Scientist: The target is an HTH HARE-type domain-containing protein from the Parcubacteria group.

Target sequence: MADHAEKVLGDRPKDQVLLSYLGTTKQIGTNPYGEYGLVSWPTIRPKGVRDKAYVVLSRSGKPMHFRAIAEAINSLQWTKKPAHHQTVHNELIKANNRFVLVGRGLYALREWGYTPGTVSQVMAEVIKKSGHSLTRQEVVQKVLEHRFVKENTILLNLQNRSIFSKDAEGKYFLA

Starting minibinder: NEFEYMKPFFEEALQSIELDIKEVLKKFKKHGPSKKDIKELKSLLKEAKDVKASKKQAKEEDQ

All structures and effects on binding here are a prediction model's best guesses, not measurements.

Does Ile17→Trp in the binder do anything to binding at all?

Colleague: Yes, it is predicted to weaken it greatly. Ile17, on the binder's first helix, rests against the target's Arg104. With tryptophan there, the model finds no reliable binding arrangement, perhaps because the large ring crowds that arginine.

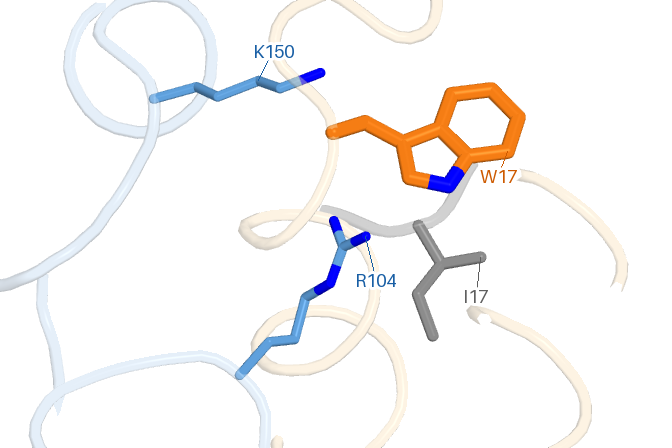
Ile17→Trp overlaid on the earlier pose near target Arg104 and Lys150, with the old side chain gray, the new one orange and target residues blue. These views use one predicted model apiece and draw its polar contacts as dashes; the description keeps to bonds found in a majority of the models.

Scientist: Is binding preserved in the Pro8→Lys/Leu19→Phe/Glu47→Ala variant?

Colleague: No, predicted binding falls sharply, and the binder's placement becomes uncertain. Pro8 only grazes the target's Thr118, but Leu19 lies against its Asn152 and Leu156, and Glu47, on the second helix, forms a salt bridge with its Arg104. Alanine cannot make that bridge, though any of the three replacements could contribute.

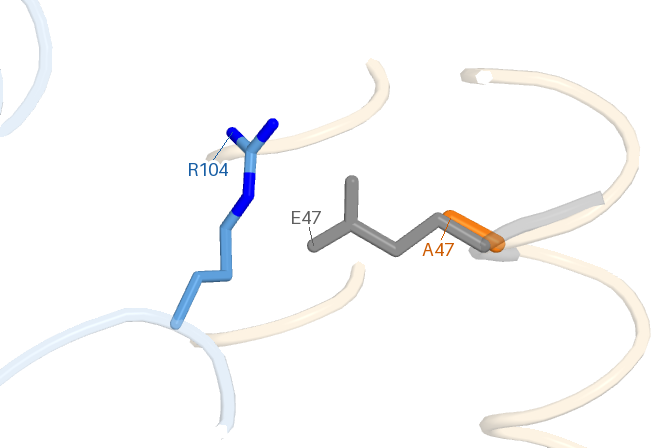
Glu47→Ala overlaid on the earlier pose beside target Arg104.

Scientist: Estimate whether Ala13→Ser improves, impairs or maintains binding.

Colleague: It likely improves it, by prediction. Both alanine and serine only brush the target's Arg104, so the contacts don't explain the gain. Ser13 is carried forward in the best design so far.

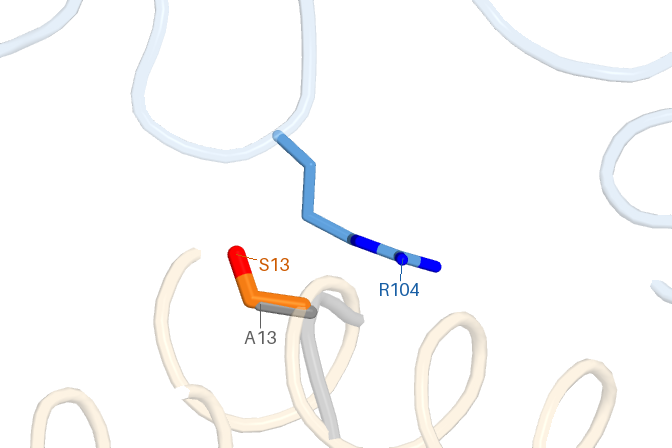
Ala13→Ser beside target Arg104.

Scientist: What does Ile17→Gln/Ala53→Trp/Ser54→Leu do to the binder's affinity?

Colleague: It lowers predicted affinity drastically, leaving no dependable complex. Ile17 gives up its nonpolar side chain beside the target's Arg104. On the second helix, Ala53 touches the target's Gln86 and Ser54 has a backbone hydrogen bond with its Asn90. Larger residues may not fit there, but the effects can't be separated.

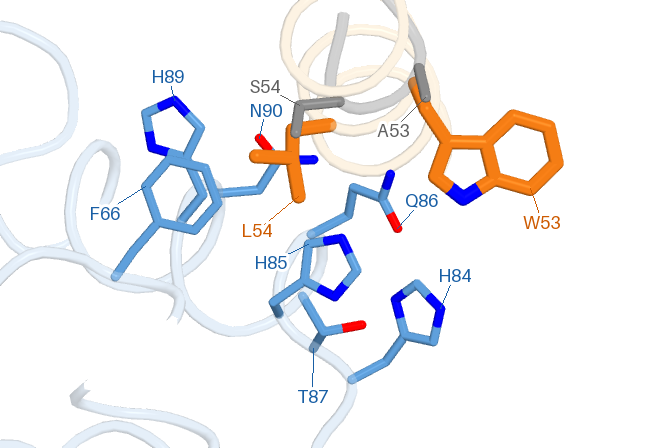
Ala53→Trp/Ser54→Leu overlaid on the earlier pose near target Gln86, His89 and Asn90.

Scientist: Phe9→Trp/Ile17→Arg/Glu61→Lys would impair recognition of the target. True?

Colleague: True, modelled recognition is severely impaired, with no convincing fit. Phe9 nestles among the target's Ile93, Leu101, Gly117 and Thr118, where tryptophan may be too large. Arg17 would bring positive charge next to the target's Arg104. Removing Glu61's like charge near the target's Glu91 seems helpful in principle, but doesn't save this combination.

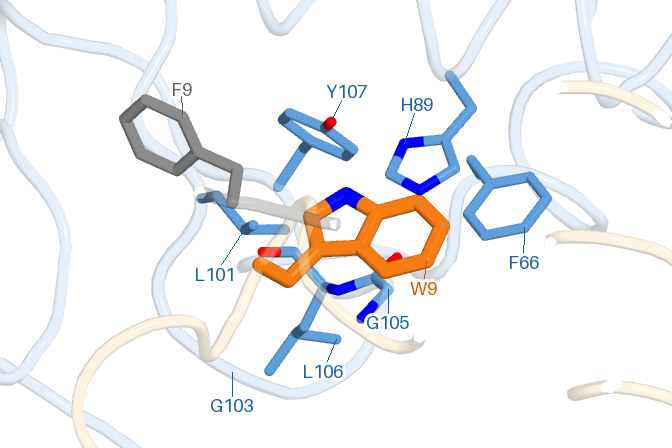
Phe9→Trp overlaid on the earlier pose near target Phe66, His89, Leu101 and Tyr107.

Scientist: Does Glu12→Phe/Gln15→Val do anything to binding?

Colleague: Yes, the prediction is much weaker binding, without a settled position on the target. Glu12 touches the target's Thr118 and Val119 and hydrogen-bonds to the Val119 backbone, which a phenylalanine side chain cannot do. Gln15 lies against the target's Leu156, and valine is shorter and less suited to a helix. Either change could matter.

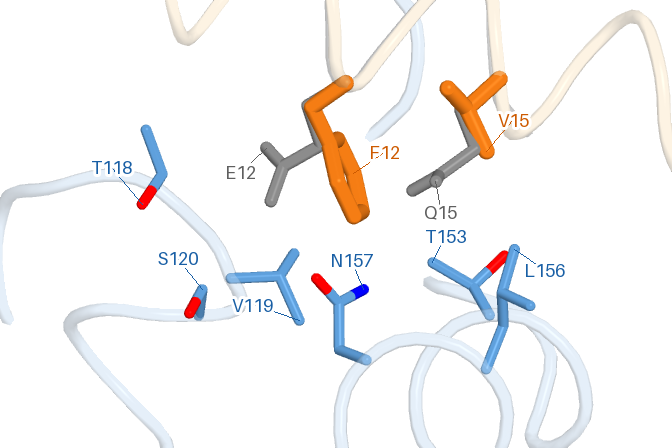
Glu12→Phe/Gln15→Val overlaid on the earlier pose near target Thr118, Val119 and Leu156.

Scientist: Is binding preserved with Phe9→Tyr/Asp50→Glu/Gln57→Leu?

Colleague: Yes, it is predicted to be essentially preserved. Tyr9 keeps the ring's contacts except with the target's Leu101. Glu50 retains the salt bridge to the target's Arg67 and adds a backbone hydrogen bond with its Gln86. Position 57 trades a hydrogen bond to the target's Thr87 for contact with Gln86. With no net gain, the best design so far stays unchanged.

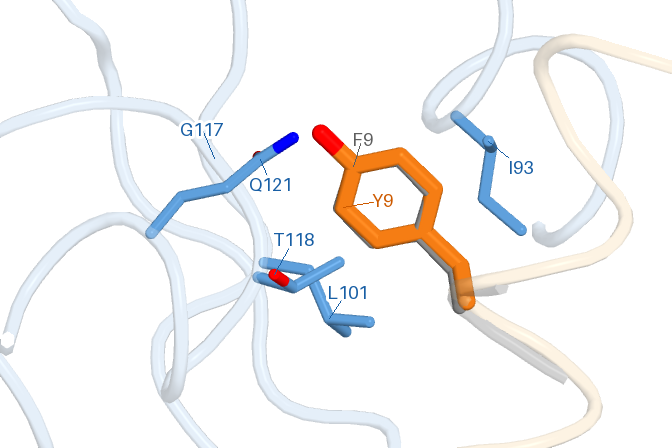
Phe9→Tyr among target Ile93, Leu101, Gly117 and Thr118.

Scientist: Would you expect Lys36→Glu/Gln57→Leu to improve, impair or maintain binding?

Colleague: I'd expect it to improve, going by the prediction. Leu57 again gives up the hydrogen bond to the target's Thr87 and leans on its Gln86, while position 36 makes no lasting target contact either way. The new packing may help, but Leu57 also appears in the preceding neutral design, and Glu36 could act indirectly. Both replacements are kept.

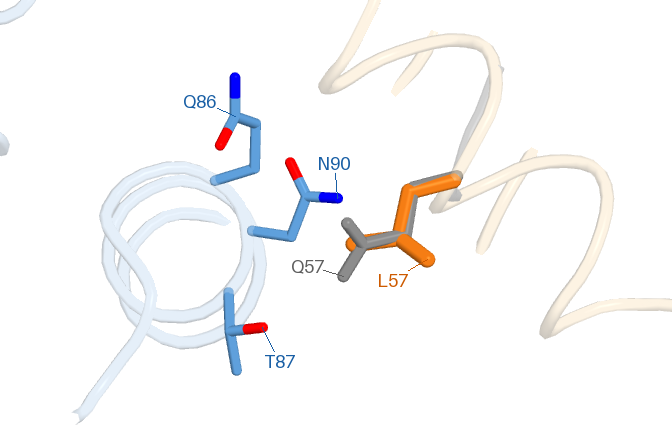
Gln57→Leu near target Gln86, Thr87 and Asn90.

Scientist: What does Asp20→Glu do to affinity?

Colleague: It lowers computed affinity a great deal. Asp20, on the first helix, forms salt bridges with the target's Arg104 and Lys150. Glutamate keeps both, and the binder's Asp50 and Ser54 even gain contacts with the target's His85 and Gln86, respectively. The contacts don't explain the drop; possibly the shorter acid suits the spacing better.

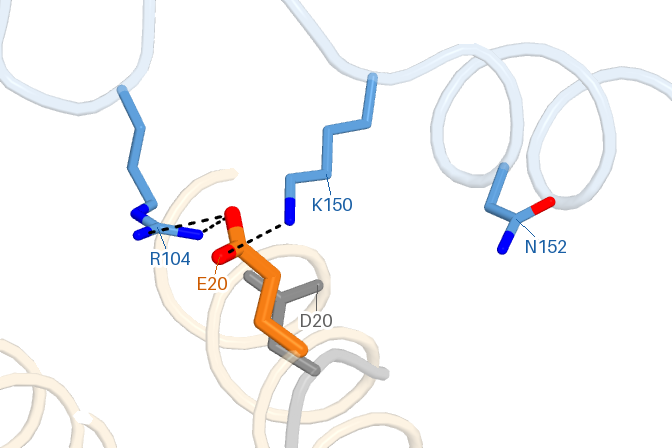
Asp20→Glu near target Arg104, Lys150 and Asn152.

Scientist: Phe9→Tyr alone would impair recognition. True?

Colleague: Not true; predicted recognition stays steady. Like phenylalanine, tyrosine contacts the target's Ile93, Leu101, Gly117 and Thr118. The added hydroxyl seems tolerated but brings no advantage, so Phe9 stays.

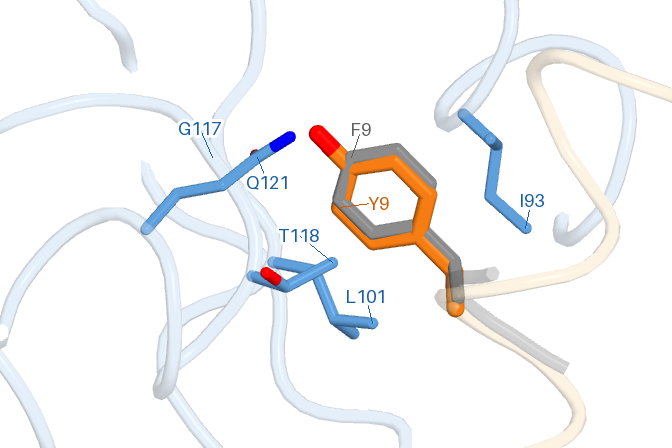
Phe9→Tyr with target Ile93, Leu101, Gly117 and Thr118.

Scientist: Does Asp62→Ser do anything to binding at all?

Colleague: Not really, it's neutral in the model. Neither residue makes persistent target contact from this end of the second helix, which probably explains why. The replacement isn't kept.

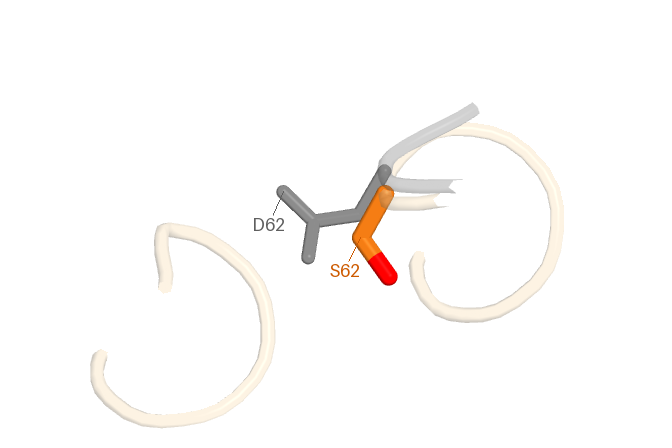
Asp62→Ser, with no target residue close enough to show.

Scientist: Is binding preserved in the Glu2→Met/Phe9→Tyr/Asp50→Glu variant?

Colleague: No, predicted binding is reduced. Met2 still touches the target's Lys94, Tyr9 keeps the ring's contacts, and Glu50 still pairs with the target's Arg67, but the binder's Leu57 loses contact with the target's Gln86. Since Tyr9 alone is neutral, suspicion falls on the other two replacements or the combination. Losing a negative charge beside Lys94 is one possible cost.

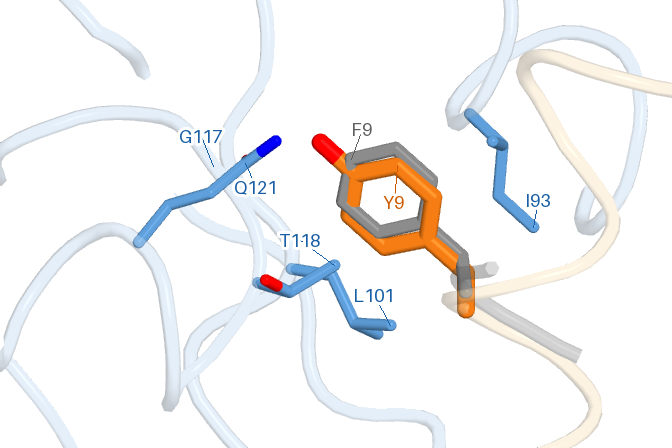
Phe9→Tyr near target Ile93, Leu101, Gly117, Thr118 and Gln121.

Scientist: Estimate whether Asp20→Tyr/Ala53→Leu/Glu61→Met improves, impairs or maintains binding.

Colleague: It likely impairs it badly, and the model can't place the binder with confidence. Tyrosine cannot reproduce Asp20's salt bridges to the target's Arg104 and Lys150. Leu53 adds bulk by the target's Gln86, while Glu61 has only a glancing contact with its Lys94 to lose. I suspect position 20, though this design doesn't isolate it.

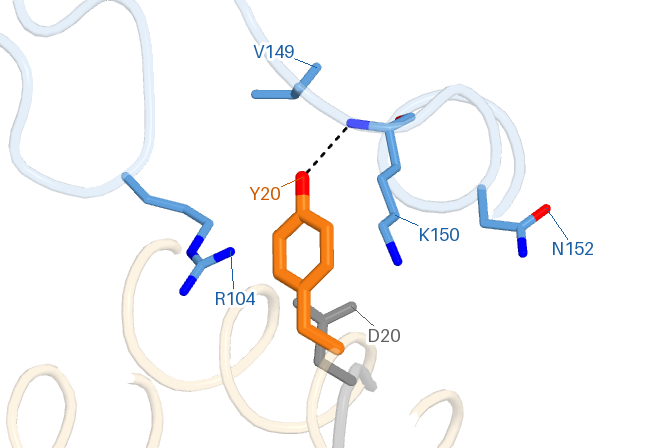
Asp20→Tyr near target Arg104, Val149, Lys150 and Asn152.

Scientist: What does Asp20→Trp do to affinity?

Colleague: It lowers predicted affinity steeply, and no credible complex emerges. A bulky, uncharged ring replaces the acid that pairs with the target's Arg104 and Lys150. Since glutamate also fares poorly, this position seems to need short length as well as negative charge.

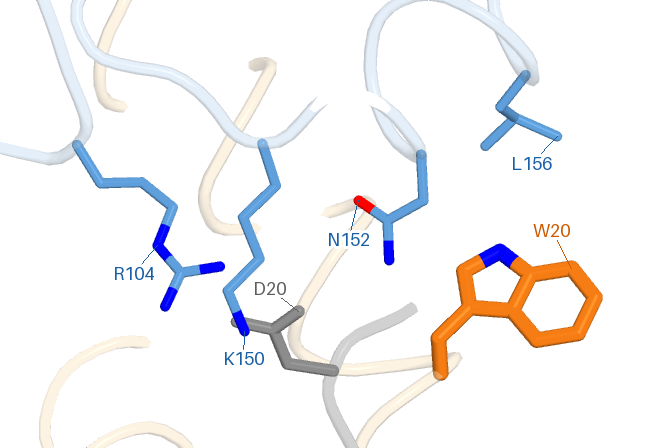
Asp20→Trp overlaid on the earlier pose near target Arg104, Lys150 and Asn152.

Scientist: Glu12→Tyr would impair recognition. True?

Colleague: True, it is predicted to be heavily impaired. Tyr12 still touches the target's Val119 and reaches its Leu101 and Thr153, but loses the Thr118 contact and the hydrogen bond to the Val119 backbone. New contacts from the binder's Asp50 and Ser54 don't compensate. That hydrogen bond may be worth more than extra packing, which also fits the Phe12 design.

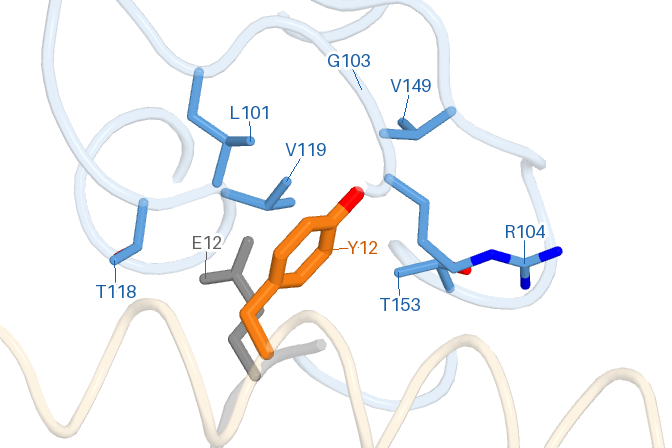
Glu12→Tyr near target Leu101, Thr118, Val119 and Thr153.

Scientist: Does Ser13→Met/Glu18→Gln/Asp37→Thr do anything to binding?

Colleague: Yes, it strengthens predicted binding. Ser13 only skims the target's Leu101 and Arg104, whereas methionine's long, flexible side chain settles against both and reaches its His89. Positions 18 and 37 stay off the interface. Filling spare room at 13 is a plausible explanation, though the accompanying loss of two negative charges could contribute. All three replacements join the best design so far.

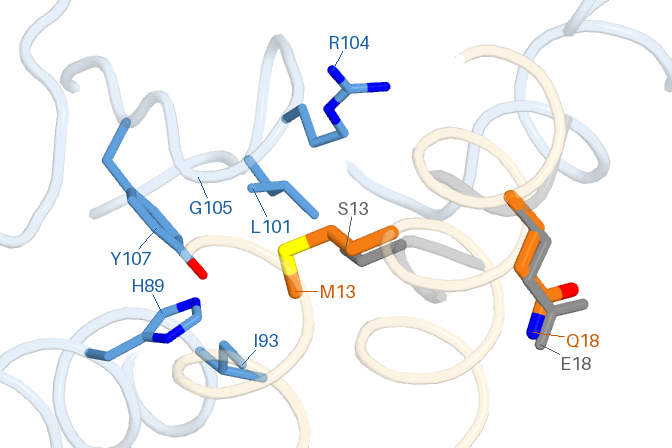
Ser13→Met/Glu18→Gln with target His89, Leu101 and Arg104.

Scientist: Is binding preserved with Leu19→His/Glu47→Arg/Ser54→Asp?

Colleague: No, modelled binding is far weaker, with no trustworthy arrangement. Arg47 would turn a salt bridge with the target's Arg104 into repulsion. His19 puts a polar ring by the target's Asn152 and Leu156. Asp54 adds charge where serine now hydrogen-bonds to the target's His89 and, through the backbone, its Asn90. Any of these could be responsible.

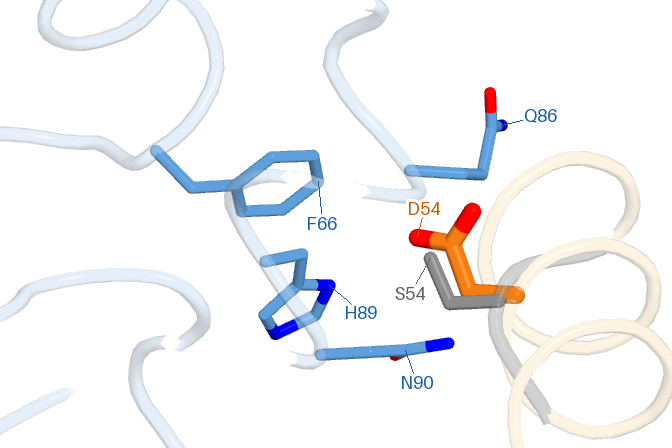
Ser54→Asp overlaid on the earlier pose near target Gln86, His89 and Asn90.

Scientist: Would Met6→Tyr/Phe9→Leu improve, impair or maintain binding?

Colleague: It likely impairs it considerably, according to the model. Leu9 keeps phenylalanine's partners. Tyr6 still touches the target's Ile93 and Lys94, gaining a hydrogen bond to the Lys94 backbone but leaving Asn90. The binder's Glu2, Tyr5 and Gln15 lose contacts, while its Leu57 and Glu61 reach the target's Asn90, with Glu61 near the like-charged target Glu91. This suggests an unfavorable shift of the binder, attributable to neither replacement alone.

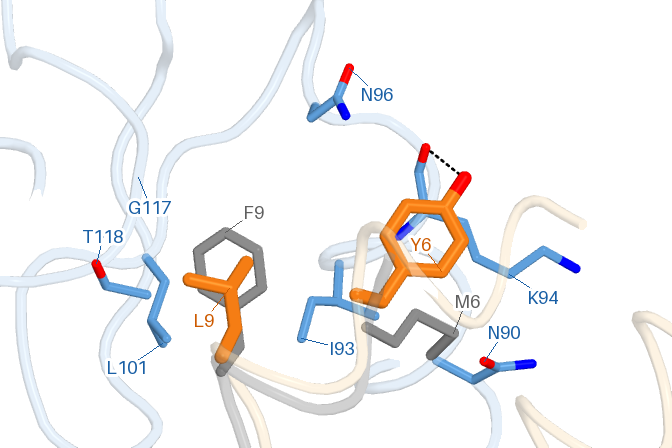
Met6→Tyr/Phe9→Leu near target Asn90, Ile93, Lys94 and Leu101.

Scientist: Which design is best overall?

Colleague: The one carrying Ala13→Met/Glu18→Gln/Lys36→Glu/Asp37→Thr/Gln57→Leu relative to the start. It is predicted to bind far better than the starting design, with a confidently modelled interface.

Final sequence: NEFEYMKPFFEEMLQSIQLDIKEVLKKFKKHGPSKETIKELKSLLKEAKDVKASKKLAKEEDQ

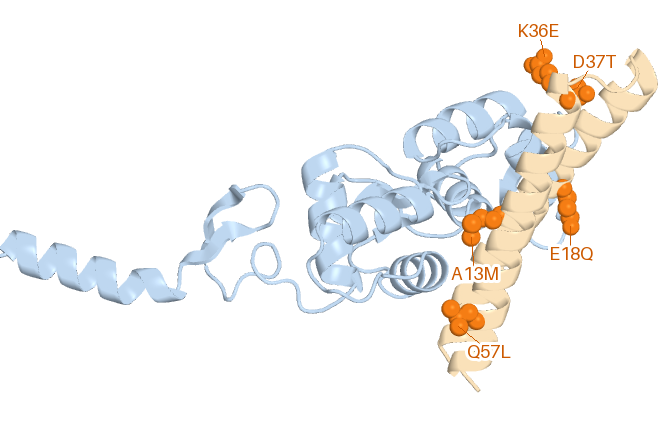
The whole final complex, with the target pale blue, the binder pale orange and side chains that differ from the start as orange spheres.

Scientist: What does this target want from a binder?

Colleague: The predictions favor nonpolar packing alongside precisely placed acids. On the binder's first helix, Tyr5, Met6, Phe9 and Phe10 gather around the target's Ile93, with tyrosine also acceptable at 9. Met13 reaches the target's His89, Leu101 and Arg104, Ile17 lies against Arg104, and Leu19 meets Leu156.

Among the acids, the clearest preferences are aspartate at binder position 20, between the target's Arg104 and Lys150, and glutamate at 12, at the Val119 backbone. On the second helix, the favored design keeps Glu47 and Asp50 paired with the target's Arg104 and Arg67, small residues at 53 and 54, and Leu57 against the target's Gln86, though none of these is changed alone.

The predictions argue against large rings at binder positions 12, 17 and 20, and against even lengthening Asp20 to glutamate. Less certainly, because the evidence comes from combinations, they disfavor positive charge facing the target's Arg104 and added bulk at 53 and 54.